Researcher: A tryptophan on one of the target's helices stands out at this site, with a phenylalanine a turn away. The target is a nucleotidyltransferase domain-containing protein from Cyanophyceae, and the design is a 92-residue minibinder.

Target: MISTSDRQILAEFANRLRGKFPKASIWAFGSRARGNAQPDSDLDICVVVDTLDRSSWKAISDIAWEVGFHHDLVITTIKYSRRQFEGSPHTASPLIHNILAEGIAA

Starting design: DEEEDEEEFDYLDIRNQFKKDVEMFEKIFEAFLNESSPDFLDLFRRLMRRHRRLKRRARRKGFKKLEKLVEKVYEIFERRFEIIEKEAEEEQ

Predicted starting complex, target first:
């Protein structure tokens, strides 16, 4: 179960991200999403946008950096285009399935 | 005051380099997930060494909170690197 503070951080990230990418799909995943994180674990977020290019990749990273740093933690992101997320290579499929099964949607 | 300006510059420079290290870790991990390069292990190793130097720099300058965050990222990506290294061995 995700903590209240982590849920607030996720919501802040999602709000800022959707200001630039209104259709973004966003999940928290990993140990913090399962509620068994150590206090110094990162917050893992998956972001799916319609088009993932150098500019959108950087914009997502910048938002994660600013929100995370403001809260004295690191947000790490895994970023997909919609096409990549739906047609992912074999190596990424277990991660995507975990995100869909156990992730906390924002 | 010149001493405050230098400290602020050093802090922002280390913080900016920290941001770049995080971005590069994410790019390398994404490349692994997309099966784009068998050389990602060497990239991880070089970046891990660079990041450890960044931690030492933050420590020398007395930026305790920043040093702690830099160390957290090192530990996180070290664990992810172990997963990648293990899977690469199985494919060879």
């Amino acid at each position: 179960m995700i903590s209240t503070s982590d849920r607030q951080i996720l919501a802040e990230f999602a709000n800022r991200l959707r200001g630039k990418f209104p259709k973004a799909s966003i999940w928290a995943f990993g140990s913090r999403a399962r509620g068994n994180a150590q206090p110094d674990s990162d917050l893992d977020i998956c972001v799916v946008v319609d088009t993932l290019d150098r500019s959108s990749w950087k914009a997502i990273s910048d938002i994660a950096w600013e929100v995370g740093f403001h809260h004295d933690l690191v947000i790490t992101t895994i970023k997909y285009s919609r096409r990549q997320f739906e047609g992912s290579p074999h190596t990424a499929s277990p991660l995507i399935h975990n995100i869909l099964a156990e992730g906390i949607a924002a | 005051d010149e001493e405050e300006d230098e400290e602020e510059f050093d802090y922002l420079d280390i913080r900016n380099q920290f941001k770049k290290d995080v971005e590069m870790f994410e790019k390398i991990f994404e490349a692994f997930l997309n099966e784009s390069s068998p050389d990602f292990l060497d990239l991880f190793r070089r970046l891990m060494r660079r990041h450890r130097r960044l931690k030492r720099r933050a420590r020398r300058k007395g930026f305790k909170k920043l040093e702690k965050l830099v160390e957290k990222v090192y530990e996180i990506f070290e664990r992810r690197f172990e997963i990648i290294e293990k899977e690469a061995e199985e494919e060879q």

How do they meet?

Modeller: Binder helices 1 and 3 cover that pair, target W65 and F69, along with a neighbouring strand and acidic loops. All structures and effects here are computed, by comparing predicted interfaces, and none is measured.

Researcher: Take the start as the running best. What do the binder mutations F18->N, E30->Q and I76->V do?

Modeller: Predicted affinity decreases sharply, and no reliable pose emerges. Originally F18 lies on target W65, E30 binds target W57 and K79, and I76 touches target D42. Putting polar asparagine against a tryptophan is a plausible cost, but the effects can't be separated.

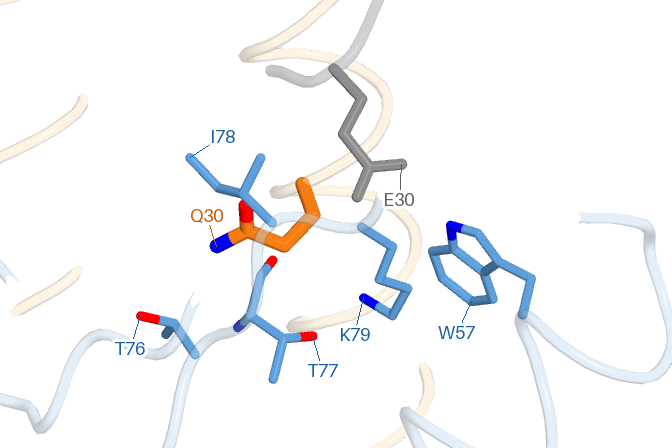
E30->Q laid onto the earlier pose near target W57, I78 and K79, with the old side chain gray, the new one orange and target residues blue. Here and below, any dashes link polar atoms that lie close in one sampled model; some don't hold up in repeat predictions, and the text doesn't count them.

Researcher: And K19->S with E35->Q?

Modeller: They are expected to hurt. K19 packs on target W65 and forms a salt bridge with target D62, while serine holds no contact and the pose changes. Loop residue E35 only grazes the target, so losing the lysine is the likelier cause.

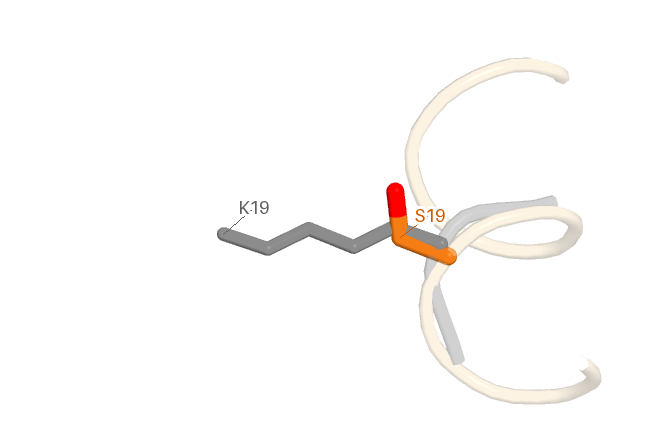
K19->S, with the old binder laid onto the new pose and no target residue close enough to draw.

Researcher: What about F29->Y, L69->W and E75->N?

Modeller: Predicted affinity decreases. Binder L69 rests on target F69 and D72, and tryptophan spreads further, onto target W65, G68, L73 and V74. Y29 still meets target I78, and N75 removes a negative charge near target D40. These contacts look favorable and don't explain the decline.

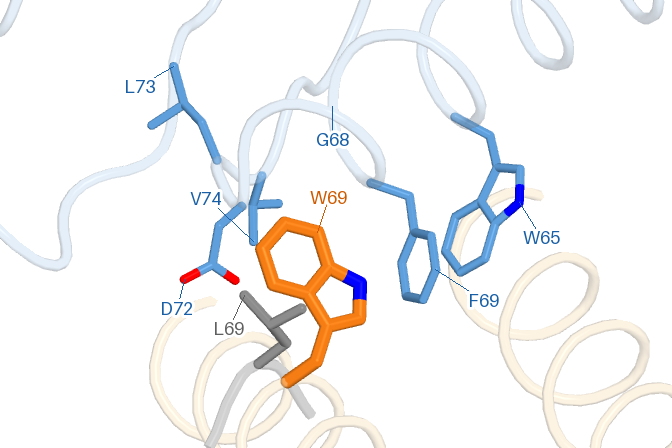
L69->W among target W65, F69, D72 and V74.

Researcher: Suppose the candidate has E35->I and L69->V.

Modeller: That is expected to hurt badly, with no dependable pose. Valine is shorter than leucine and less suited to a helix, so it may support target F69 poorly. The change at the peripheral E35 could also contribute.

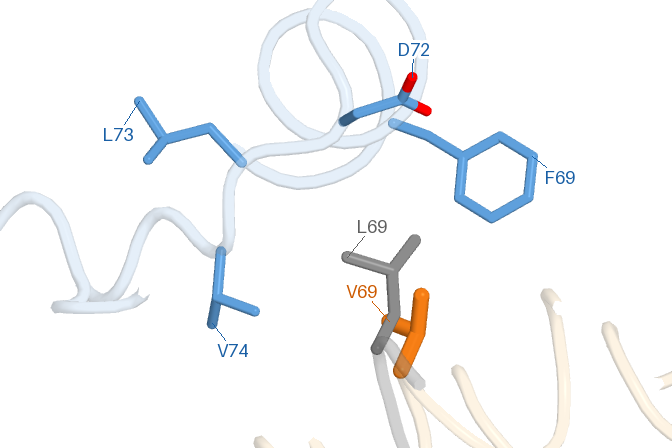
L69->V beside target F69, D72, L73 and V74.

Researcher: How do K19->H, K65->Y and R80->K fare?

Modeller: Predicted affinity drops. The original residues form salt bridges: K19 with target D62, K65 with target D72, and R80 with target D42 and D44. The pose shifts, and none of the replacements keeps a contact. Removing positive charge from this acidic face probably matters.

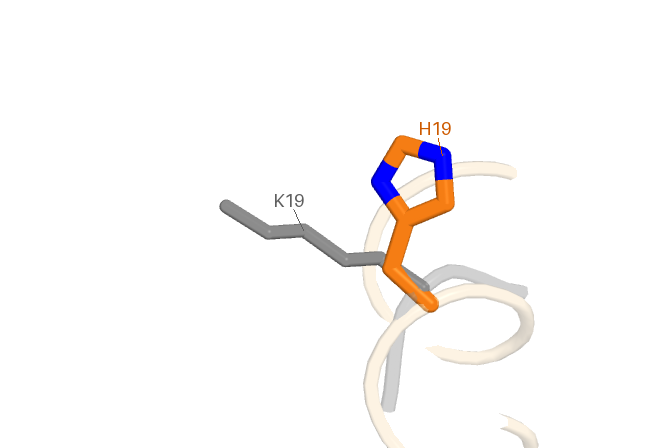
K19->H, with the old binder laid onto the new pose and no target residue within drawing range.

Researcher: What happens with R15->K, E23->S and E30->Q?

Modeller: Predicted affinity increases, making this the running best. Residue 15 moves from target F69 to W65. E23 pairs with target K58 but sits near the like-charged D62; serine gives up both and hydrogen-bonds to target W57. Q30 loses its side-chain bonds to target W57 and K79, but keeps the K79 backbone bond and packs on target W57 and I78. Binder K19 also switches its salt bridge to target E66. Reduced repulsion may help, though no single mutation can be credited.

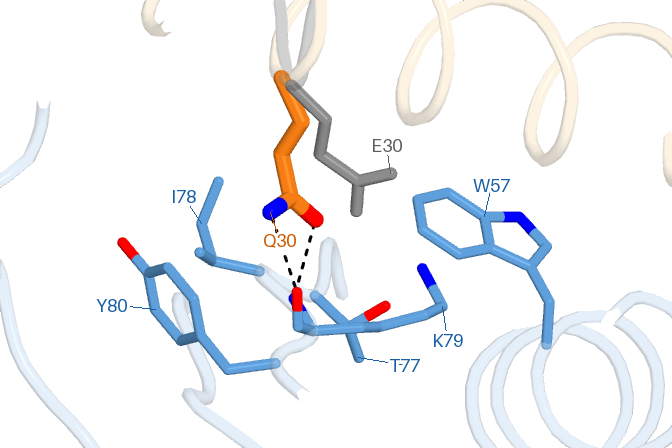
E30->Q beside target W57, I78 and K79.

Researcher: On that background, what about K27->G and L66->T?

Modeller: They are expected to help, and both carry forward into the running best. Residue 27 now only brushes target W57, and residue 66 only brushes target F69, while binder K15 gains packing on that phenylalanine. Smaller side chains may let the helices settle, but the contacts alone don't establish why.

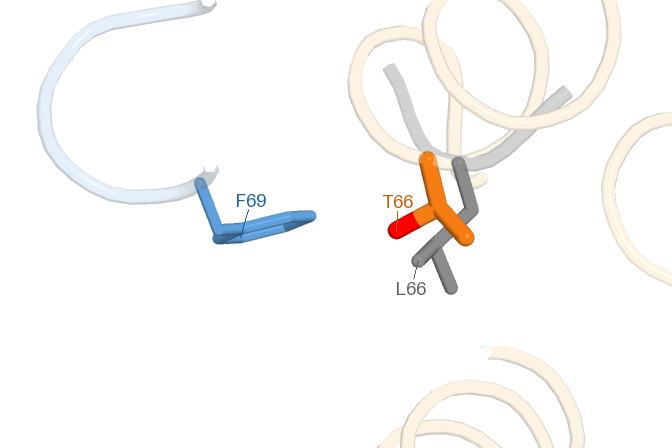
L66->T next to target F69.

Researcher: And E6->D, I28->V and I83->E?

Modeller: Predicted affinity is essentially unchanged. None of these positions steadily touches the target, before or after, and the running best stays.

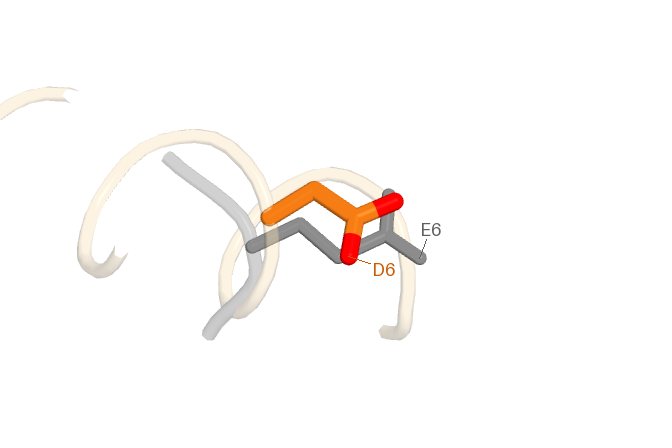
E6->D, with no target residue near enough to draw.

Researcher: What do K15->E, K19->E and F77->W do?

Modeller: Expect them to hurt greatly. The lysines lie across target W65, with K19 paired to target E66, and F77 packs on target T76. All those contacts vanish in a different pose. The glutamates are probably repelled by this acidic helix.

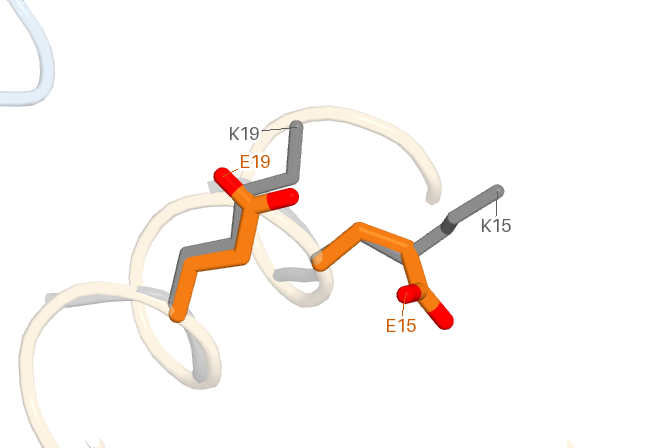
K19->E and K15->E, with the old binder laid onto the new pose and no target residue in range.

Researcher: Consider T66->L, L69->F and R80->K.

Modeller: There is no real change in predicted affinity, so they aren't kept. L66 packs on target W65 and F69, and the new phenylalanine spreads from target W65 to V74. K80 retains both salt bridges but loses arginine's hydrogen bond to target T76, and binder K65 loses its bond to the target backbone. Gains and losses may cancel.

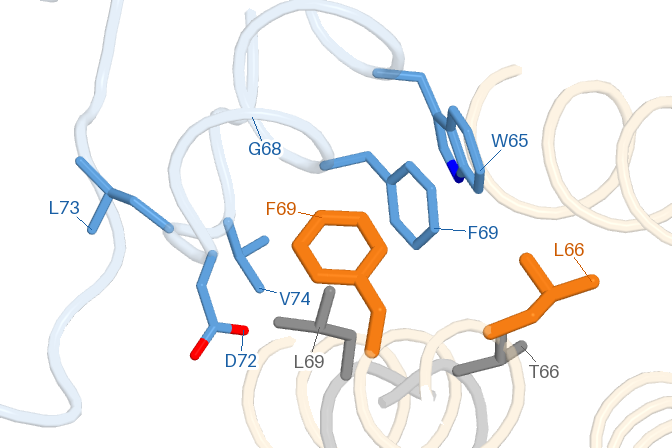
L69->F and T66->L near target W65, F69, D72 and V74.

Researcher: What about G27->L, F29->D and K65->A?

Modeller: A large decrease in predicted affinity follows. L27 packs on target W57, but D29 abandons the hydrophobic target I78. Alanine loses K65's salt bridge to target D72 and its packing and backbone bond at target F69. Either loss could outweigh the new contact.

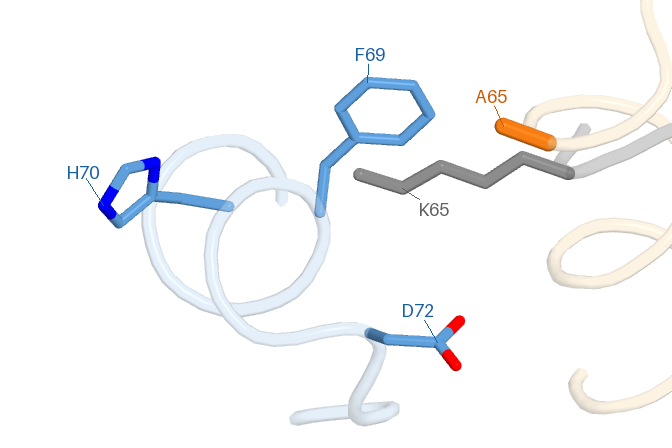
K65->A near target F69, H70 and D72.

Researcher: And E26->D, Q30->R and L69->M?

Modeller: These are expected to hurt severely. E26 hydrogen-bonds to target S61 and T77, including the strand's backbone. Aspartate, one carbon shorter, keeps only the salt bridge to target K79. R30 loses glutamine's hold on target I78 and K79, perhaps through repulsion by that lysine. M69 keeps leucine's contacts and adds target L73, so the strand losses look more responsible.

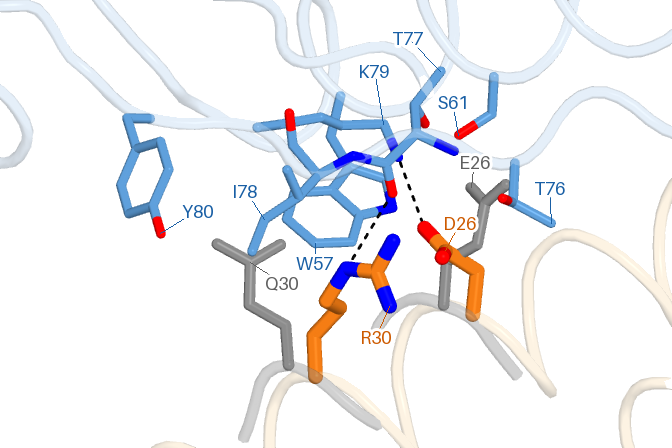
E26->D and Q30->R by target S61, T77, I78 and K79.

Researcher: How does a candidate with K15->D, V22->P and L33->F do?

Modeller: Predicted affinity falls steeply, leaving no trustworthy pose. Aspartate replaces the lysine covering target W65 and F69. V22 and L33 hardly touch the target, but proline lacks the backbone NH that a helix needs and may distort helix 1.

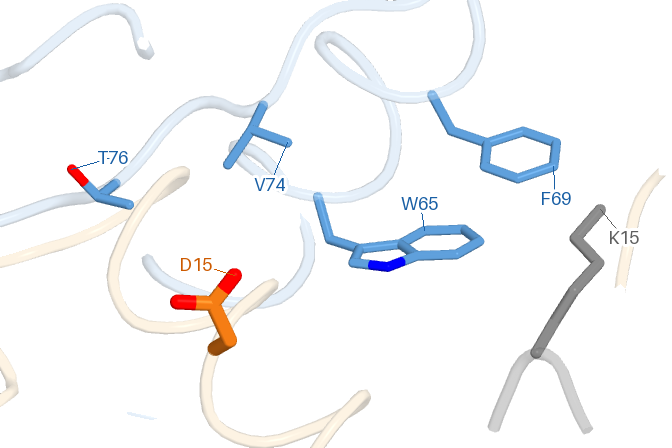
K15->D laid onto the earlier pose near target W65 and F69.

Researcher: What of K15->R, F18->L and F77->Y?

Modeller: They are expected to hurt considerably. R15 keeps target F69 but leaves W65, L18 still meets target W65, and Y77 still meets target T76. Binder S23 loses its bond to target W57. Leucine may cover the tryptophan less well than an aromatic ring, but these modest changes don't fully explain so large a drop.

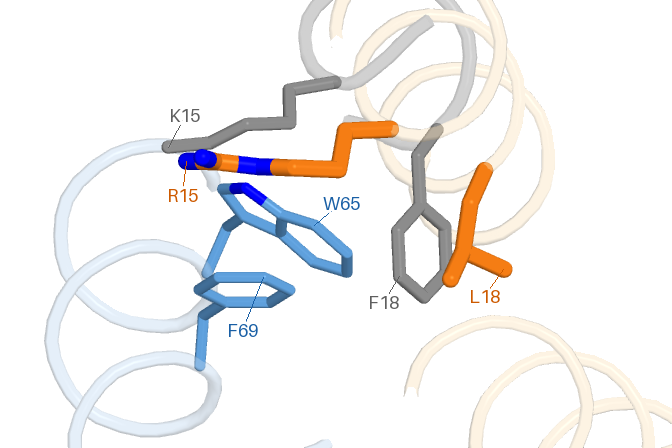
K15->R and F18->L against target W65 and F69.

Researcher: And K65->R with R80->K?

Modeller: Predicted affinity holds about level, and the running best stands. R65 reproduces lysine's contacts with target F69 and D72. K80 still pairs with target D42 and D44, packing on target T76 instead of hydrogen-bonding. Charge seems to matter more here than which basic residue supplies it.

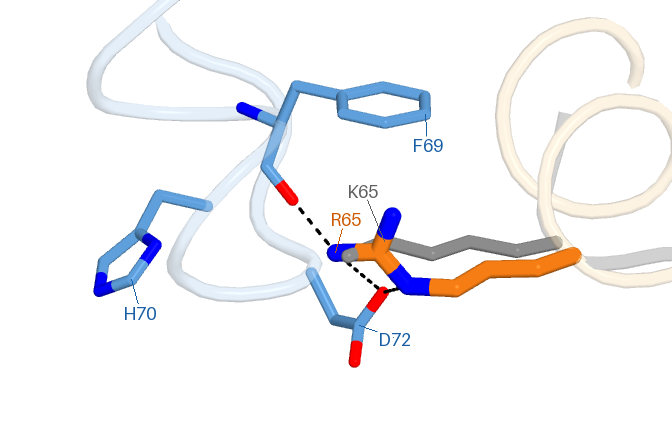
K65->R beside target F69, H70 and D72.

Researcher: What happens with S23->N, F29->I and K72->I?

Modeller: Predicted affinity decreases markedly. N23 loses serine's bond to target W57, I29 scarcely reaches target I78, and residue 72 moves from target V74 to the charged D40, a poor partner for isoleucine. Binder K19, F77 and R80 also lose contacts, suggesting a broader shift.

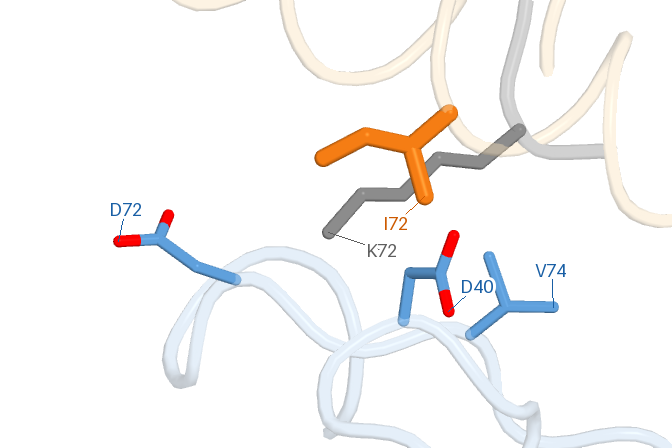
K72->I near target D40, D72 and V74.

Researcher: What about K15->E, G27->P and L69->F?

Modeller: The combination is expected to hurt a great deal. E15 keeps target W65 but loses F69, P27 presses on target W57, and the new phenylalanine again packs broadly. Binder S23 and F29 lose target W57 and I78, consistent with proline disturbing helix 1. L69->F also appears in a neutral candidate, so the other mutations are more suspect.

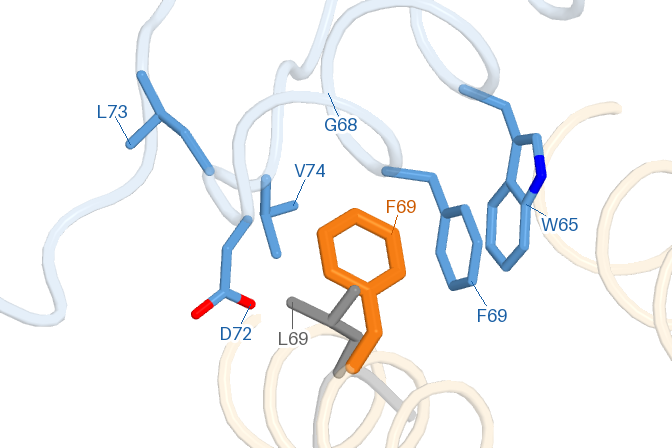
L69->F among target W65, F69, D72 and V74.

Researcher: Which design comes out best overall?

Modeller: The one carrying R15->K, E23->S, K27->G, E30->Q and L66->T. Its modelled interface is confident, and its predicted affinity is far above the start's.

Final design: DEEEDEEEFDYLDIKNQFKKDVSMFEGIFQAFLNESSPDFLDLFRRLMRRHRRLKRRARRKGFKKTEKLVEKVYEIFERRFEIIEKEAEEEQ

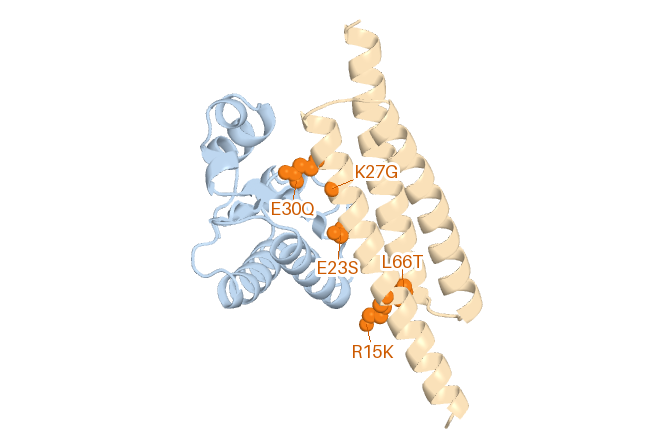
The whole final complex, with the target pale blue, the binder pale orange and side chains that differ from the start as orange spheres.

Researcher: So what does this target want from a binder?

Modeller: The predictions favor covering target W65 and F69 with binder F18, L69 and the long side chains of K15 and K19. They favor positive charge facing the acids: binder K19 at target E66, and lysine or arginine at binder 65 and 80, opposite target D72 and the D42/D44 pair.

Along the target's strand, they favor a glutamate at binder 26, long enough to reach target T77, with F29 on target I78 and Q30 at the K79 backbone. Small residues suit binder 23 and 27, beside target W57.

Candidates with acids at binder 15 or 19, prolines in helix 1, or smaller residues at 18, 26 or 29 all fare poorly, and extra bulk at 69 brings no predicted gain. Because the mutations come in groups, each single-position preference remains an inference.